Engineer: The target is the YdhG-like domain-containing protein from Lewinella sp. 4G2: MLMLDQDQVLDEFYQRLPENQQVIALVLRELIHETLPEVKEKISWGSPFFNGKRNICYLWVPSKKNPNNAGELGICFNYAPDIEHGGYLDMADRTRYGCHYFNSAEEIDVEALRDILLKAWAR

The starting binder is a nanobody, numbered sequentially along its chain: QVQLVESGGGLVQPGGSLRLSCAASRSLGSFPYMGWYRQAPGKERESVASHSGFRGPKYADSVKGRFTISRDNAKNTVYLQMNSLKPEDTAVYYCTTESLLSGLESWGQGTQVTVSS

Predicted complex (target, then binder):
């Protein structure tokens, strides 16, 4: 395949997720696009990346081989140490990306994420 | 609130084709449900075709094999390709979407499709 249809590749990512992960991912996707109307979404490294001038954040399905991984689905922000996020994002042993993982869509703090998205976009 | 604007309706002979467009004011990737409904004179509004982030396209039995829903996220547009049109397809066609964040629906103004000899 010499060229991929990004709309189709994105659809396939979301549609094949198990239902709980899918609901979390679709709520986060809607929140990101609502908050950042000019954001560009594409699959990179097997996951949806949301980009402005550079990568803002991406969605991540944690490895099932690591059952102590942080939940069903996560959102990870580029340059998280440069974002005032009040501890919402966890660096773990990463130096650049900070993440928050969810077990259900009810755990999504919409206002906290909206604030982080806006700050990430403005930097 | 997303704004939805339908276009592409018109008068066409039976057996003909039309392509409806629904332009959105922002990225359609932000909406896990997109749908086309129609309402013929004197009838209730009915679902024609839908696409959701949960699964692929779904069609009313009366249009399966003749209509195709698709989208172009770069243009913030969803399409309904209507082939082999019949007089029974005459209706006002509406584009709609539903937010997972709010549960609110957004609807376009509608575009008239008339299939007549």
């Amino acid at each position: 395949m010499l060229m991929l249809d990004q709309d189709q590749v994105l659809d396939e990512f979301y549609q094949r997720l198990p239902e709980n992960q899918q609901v979390i991912a679709l709520v986060l996707r809607e929140l990101i696009h609502e908050t950042l109307p000019e954001v560009k979404e594409k699959i990179s490294w097997g996951s949806p990346f949301f980009n402005g001038k550079r990568n803002i954040c991406y969605l991540w399905v944690p490895s099932k081989k690591n059952p102590n991984n942080a939940g069903e689905l996560g959102i990870c922000f580029n340059y998280a140490p440069d974002i005032e996020h009040g501890g919402y994002l966890d660096m773990a042993d990463r130096t650049r990306y900070g993440c928050h993982y969810f077990n259900s869509a009810e755990e999504i703090d919409v206002e906290a994420l909206r604030d982080i998205l806006l700050k990430a976009w403005a930097r | 609130q997303v704004q939805l604007v339908e276009s592409g309706g018109g008068l066409v002979q039976p057996g003909g084709s039309l392509r409806l467009s629904c332009a959105a004011s922002r990225s359609l990737g932000s909406f896990p449900y997109m749908g086309w409904y129609r309402q013929a004179p004197g009838k209730e509004r009915e679902s024609v075709a839908s696409h959701s982030g949960f699964r692929g396209p779904k069609y009313a039995d009366s249009v399966k094999g003749r209509f195709t829903i698709s989208r172009d996220n770069a243009k913030n547009t969803v399409y309904l390709q209507m082939n082999s049109l019949k007089p029974e397809d005459t209706a006002v066609y509406y584009c709609t979407t539903e937010s997972l964040l709010s549960g609110l629906e957004s609807w376009g103004q509608g575009t008239q499709v008339t299939v007549s000899s």

Analyst: All structures and binding effects here are computed estimates, untested by experiment.

Engineer: Could R to S at position 55, in CDR2, give the binder a tighter hold?

Analyst: Yes, a tighter hold is predicted. Arginine only grazes the target's Q15, whereas serine forms a backbone hydrogen bond with it, perhaps because a smaller residue lets the loop approach. The binder's framework also sheds some like-charge encounters, though its N73 loses a backbone hydrogen bond to target D7. This becomes the running best.

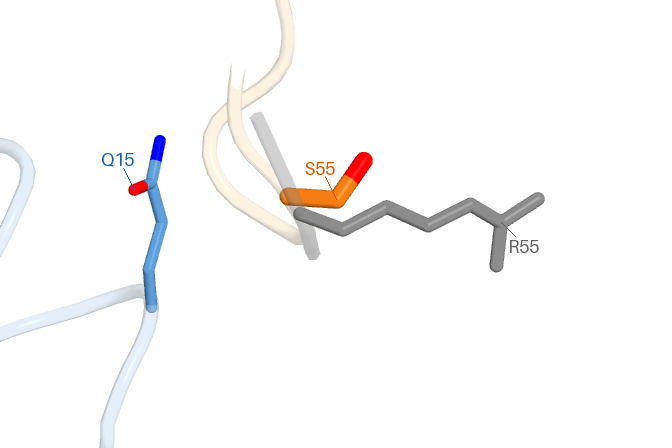
R to S at position 55 beside Q15, with the old side chain gray, the new one orange and target residues blue. Throughout, dashed lines are the polar contacts of just the one model drawn; a bond that most other predictions lack is treated as absent in the text.

Engineer: Consider G to Y at position 29, in CDR1, with L to I at position 101, in CDR3. Do they raise, lower or preserve binding?

Analyst: They raise predicted binding, and both carry forward. Glycine hardly meets the target, while tyrosine hydrogen-bonds to its D7 and lies against L10, R29 and H33. Isoleucine gives up leucine's backbone hydrogen bond to target E30 but keeps touching E30 and L31 and reaches V110. CDR2 loses hydrogen bonds, including the new one to Q15. Broader packing may compensate, but neither replacement can be credited alone.

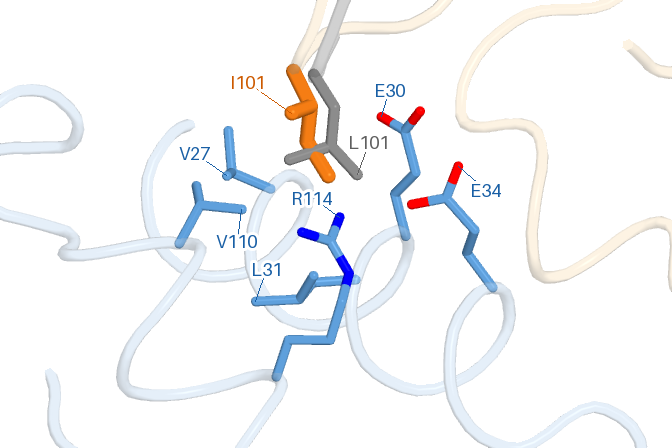
L to I at position 101 near target V27, E30, L31 and V110.

Engineer: Say what S to T at position 102 does to the interaction.

Analyst: Nothing notable; the modeled interaction holds. Neither residue at this CDR3 position makes lasting contact with the target, so the extra methyl group probably has nothing to engage. Serine stays.

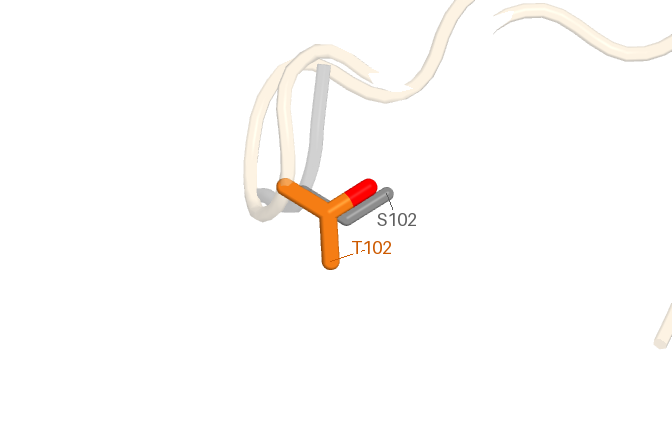
S to T at position 102, with no target residue close enough to draw.

Engineer: Is R to Y at position 26, in CDR1, a gain-of-affinity replacement?

Analyst: No, it reduces predicted affinity. Both residues merely brush the target's E34, so the contacts explain little. Losing a positive charge near that glutamate may be the cost. Arginine stays.

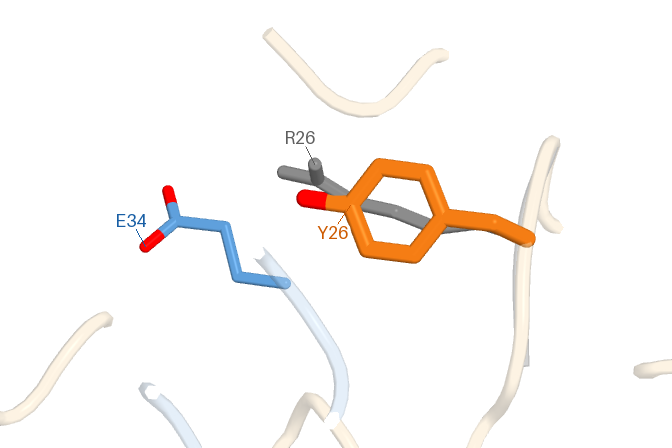
R to Y at position 26 beside target E34.

Engineer: Would a variant with F to L at position 31 outcompete the running best?

Analyst: Plausibly, the predictions say, and it becomes the running best. Neither side chain steadily touches the target, so the effect seems indirect, perhaps a resettling of CDR1. The binder's S30 now rests against target E34, and its Y29 trades packing against L10 and R29 for packing against D7.

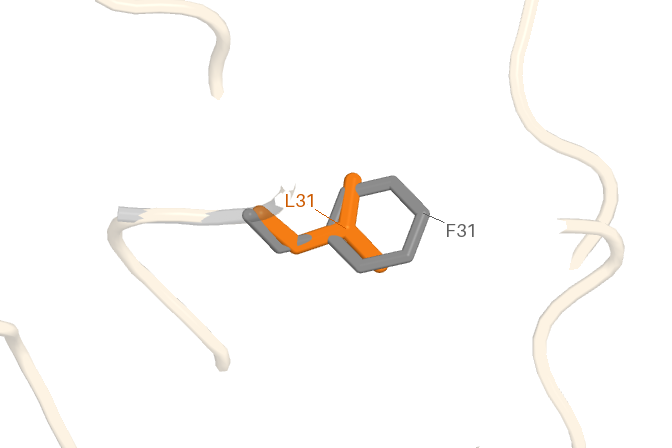
F to L at position 31, with no target residue close enough to draw.

Engineer: With F to W at position 54, in CDR2, does the binder grip more tightly than the running best?

Analyst: No, about as tightly in the model. Tryptophan keeps phenylalanine's backbone hydrogen bond to target Q22 and its packing against Q22 and L26. It loses V23, while the binder's I101 gains a backbone hydrogen bond to E30. Either aromatic ring seems to suit this patch, and phenylalanine stays.

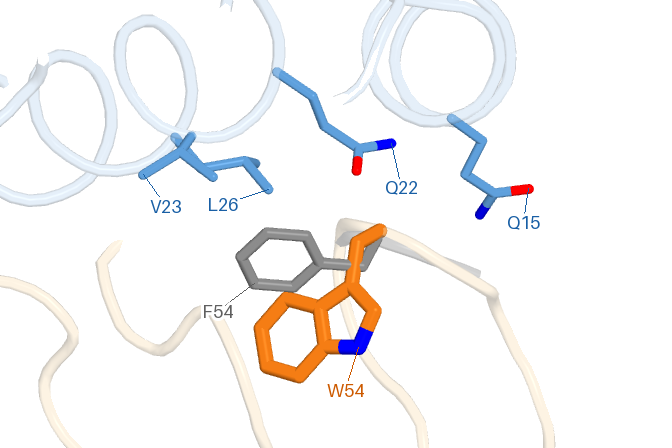
F to W at position 54 near target Q22, V23 and L26.

Engineer: Could G to D at position 53, with F to I at position 54, tighten the hold?

Analyst: No, the predicted hold is much looser. Where glycine skims the target, aspartate touches L26 and forms a salt bridge with R29, but also sits near the negative D11. Isoleucine still meets target Q22 and L26, yet loses V23 and the backbone hydrogen bond. Repulsion, the missing ring or both could be responsible. Neither replacement is kept.

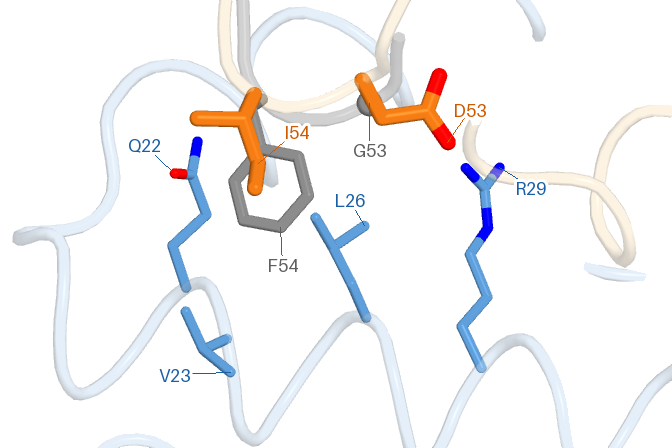
G to D at position 53 and F to I at position 54 near target Q22, V23, L26 and R29.

Engineer: Consider S to R at position 30 with S to R at position 99. Is binding raised, lowered or preserved?

Analyst: Predicted binding falls sharply, and both serines stay. In the running best, S30 nestles against the target's H33 and E34, and S99 in CDR3 hydrogen-bonds to its E30. The variant has no reliable bound arrangement, so its contacts are unknown. Arginine may be too bulky at either site, despite the acidic neighbors.

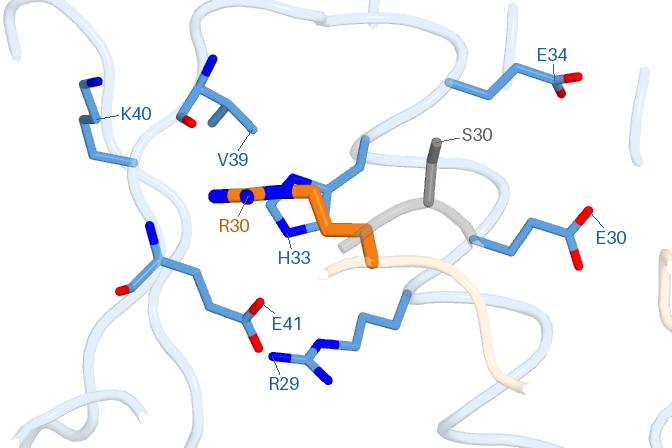
S to R at position 30, overlaid on the earlier design's pose, near target R29, E30, H33 and E34.

Engineer: Say what G to L at position 53 does to the interaction.

Analyst: It loosens the modeled interaction. Glycine lies lightly against target Y14, Q15, Q22 and L26. Leucine packs against L26, but the binder's Y29 loses packing with D7 and its S30 with E34. Since the variant containing aspartate also fares poorly, this spot may need glycine's small size or flexibility. Glycine stays.

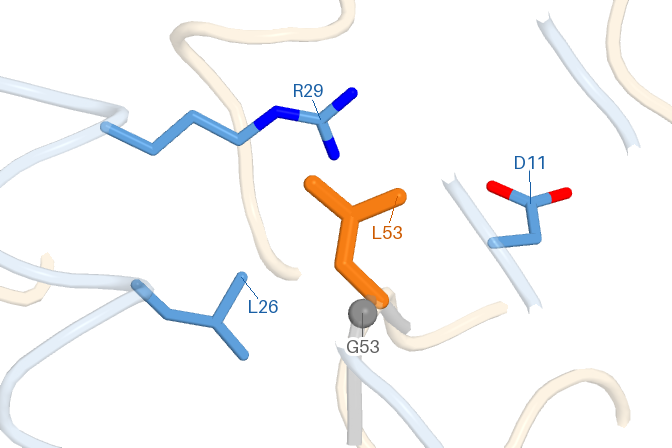
G to L at position 53 near target D11, L26 and R29.

Engineer: Does L to I at position 100, in CDR3, bring a gain of affinity?

Analyst: No, computed affinity drops, so leucine stays. Both residues cover the target's L26 and V27 and make a backbone hydrogen bond to E30. However, the binder's I101 exchanges V110 for V27, and its S30 loses packing with E34. Isoleucine branches closer to the backbone, which may nudge the loop out of its preferred fit.

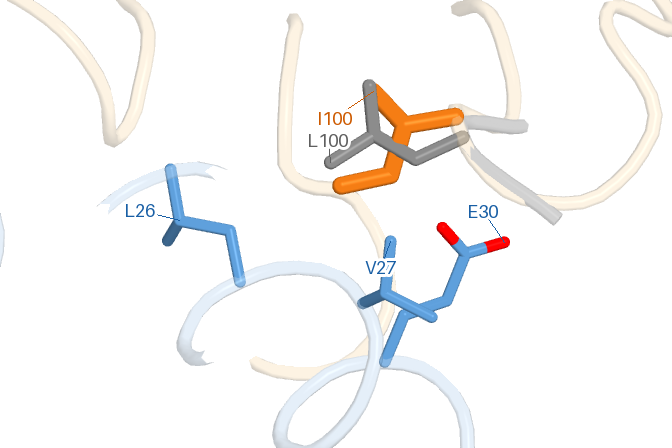
L to I at position 100 near target L26, V27 and E30.

Engineer: Would a variant with P to R at position 32, in CDR1, outcompete the running best?

Analyst: No, it is predicted to lose by a wide margin. Proline sits against the target's E30, whereas arginine finds no lasting partner, despite its complementary charge. The binder's F54 also loses V23. Proline's compact, rigid ring may help shape the loop, and it stays.

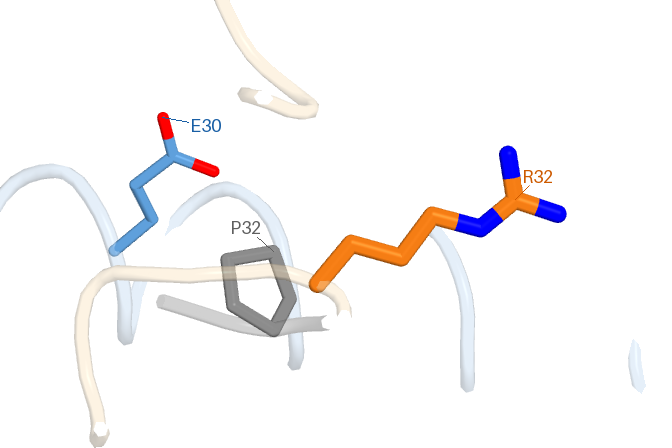
P to R at position 32 beside target E30.

Engineer: With S to Y at position 27 and S to K at position 30, is binding tighter than for the running best?

Analyst: No, it is expected to be far weaker. Tyrosine, like the serine before it, only grazes the target. Lysine keeps contact with target H33 but loses packing with E34 and brings its positive charge near R29. The binder's R26 loses its salt bridge to E34, and its Y29 lets go of D7. Repulsion could contribute, though the replacements' effects cannot be separated. Both are dropped.

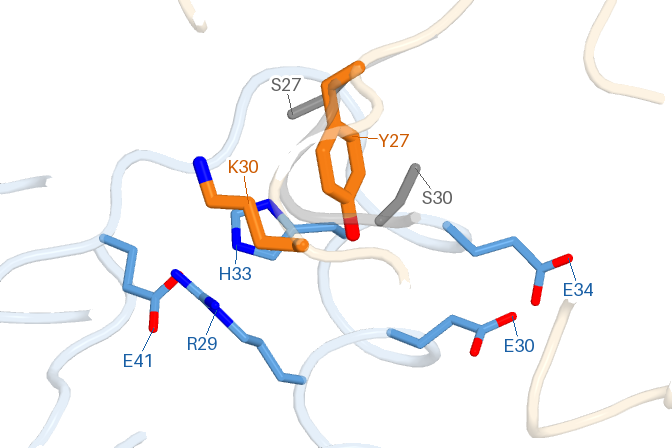
S to Y at position 27 and S to K at position 30 near target R29, H33 and E34, with the old binder overlaid on the new pose.

Engineer: Could S to G at position 55, with S to R at position 99, give a tighter hold?

Analyst: No, a much looser one is predicted. Position 55 just brushes target Q15 either way. Arginine replaces serine's hydrogen bond to target E30 with salt bridges to E30 and E34, but the binder's framework R71 loses its salt bridge to D11. The long side chain may shift the binder, or glycine may slacken CDR2. Neither is kept.

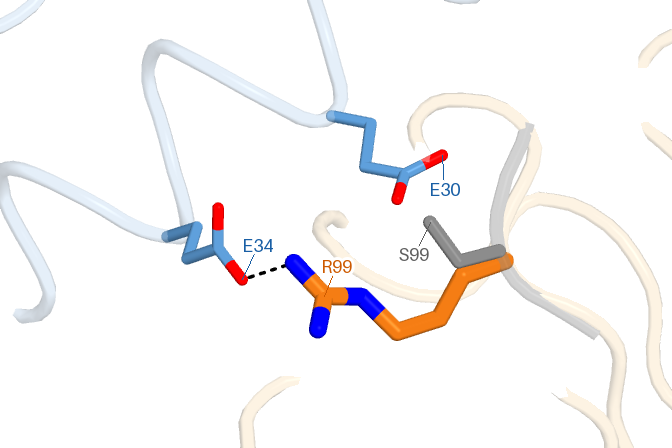
S to R at position 99 near target E30 and E34.

Engineer: Consider R to E at position 26. Does it raise, lower or preserve binding?

Analyst: It lowers predicted binding greatly, leaving no trustworthy model of the complex. In the running best, arginine lies against the target's E34 and forms a salt bridge with it. Glutamate would presumably be repelled there, which fits the milder loss with neutral tyrosine. Arginine stays.

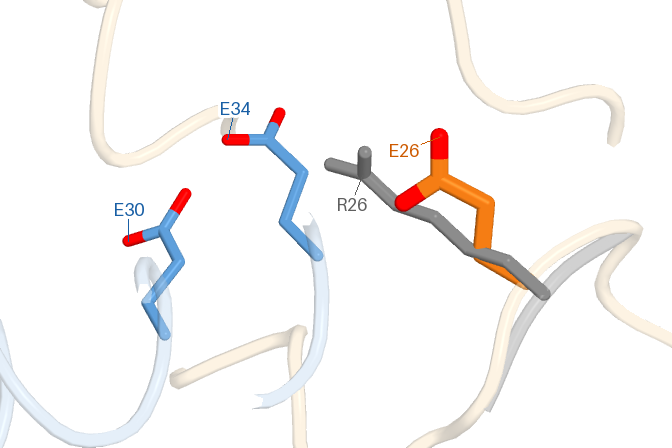
R to E at position 26, overlaid on the earlier design's pose, near target E30 and E34.

Engineer: Say what I to N at position 101 does to the interaction.

Analyst: It is predicted to loosen it severely, with no dependable placement of the binder. Isoleucine fits against the target's E30, L31 and V110. Polar asparagine is probably a poor match for that largely nonpolar patch, which leucine also occupies in the starting design. Isoleucine stays.

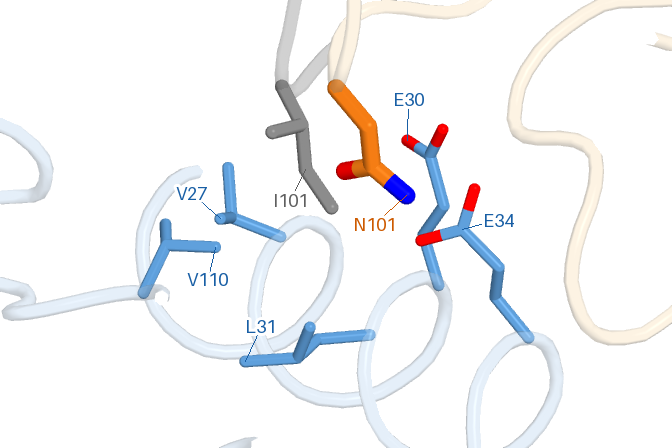
I to N at position 101, overlaid on the earlier design's pose, near target E30, L31 and V110.

Engineer: Is F to D at position 54 a gain-of-affinity replacement?

Analyst: No, modeled affinity falls steeply. Phenylalanine spreads across target Q22, V23 and L26, while aspartate hardly reaches Q22 and L26 and lacks the backbone hydrogen bond. The binder's L100 also loses V27. A short, charged side chain seemingly cannot cover this surface as phenylalanine or tryptophan can. Phenylalanine stays.

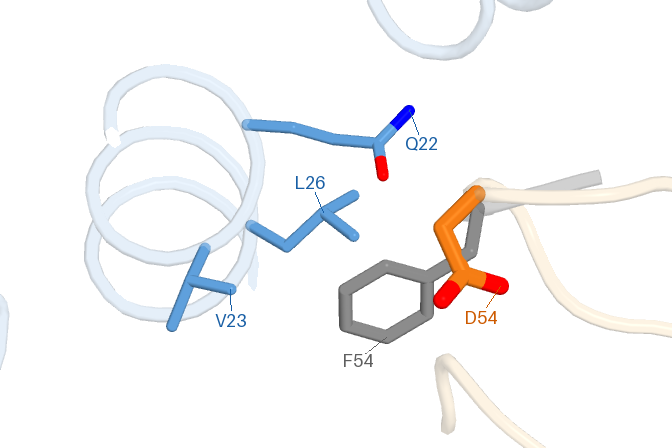
F to D at position 54 near target Q22, V23 and L26.

Engineer: Which design comes out best overall?

Analyst: The one from the fifth step, combining R to S at position 55, G to Y at position 29, L to I at position 101 and F to L at position 31. It has a confidently modeled interface and far better predicted binding than the start.

Its sequence is: QVQLVESGGGLVQPGGSLRLSCAASRSLYSLPYMGWYRQAPGKERESVASHSGFSGPKYADSVKGRFTISRDNAKNTVYLQMNSLKPEDTAVYYCTTESLISGLESWGQGTQVTVSS

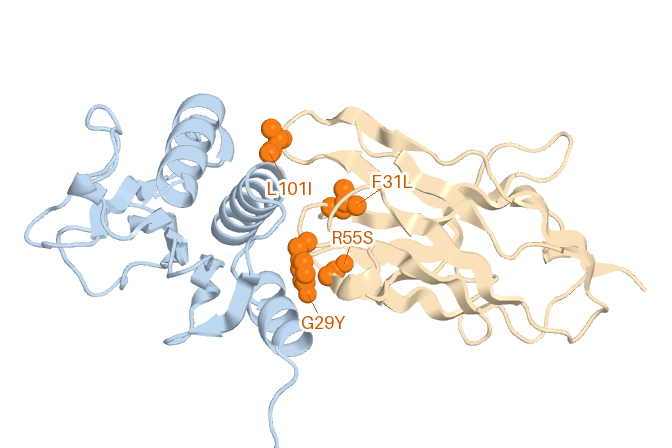
The final complex, with the target pale blue, the binder pale orange and side chains that differ from the start as orange spheres.

Engineer: What does this target want from a binder?

Analyst: The predictions favor nonpolar cover for its helical face: an aromatic residue at binder position 54 over Q22, V23 and L26, leucine at 100 over L26 and V27, and a hydrophobic residue such as isoleucine at 101 against L31 and V110.

Around that core, they favor partners for the target's acidic residues. The binder's R26 pairs with E34 and R71 with D11, its Y29 and N73 hydrogen-bond to D7, and its S99 to E30. The favored design also keeps compact residues at S30, P32, G53 and S55, with leucine at 31 apparently helping indirectly.

They disfavor negative charge at binder positions 26 and 54, a polar residue at 101, bulk at 53 and arginine at 32. Long positive side chains at 30 and 99 are suspect too, though they appear only in paired replacements. A new salt bridge alone is no assurance of better predicted binding when established contacts slip elsewhere.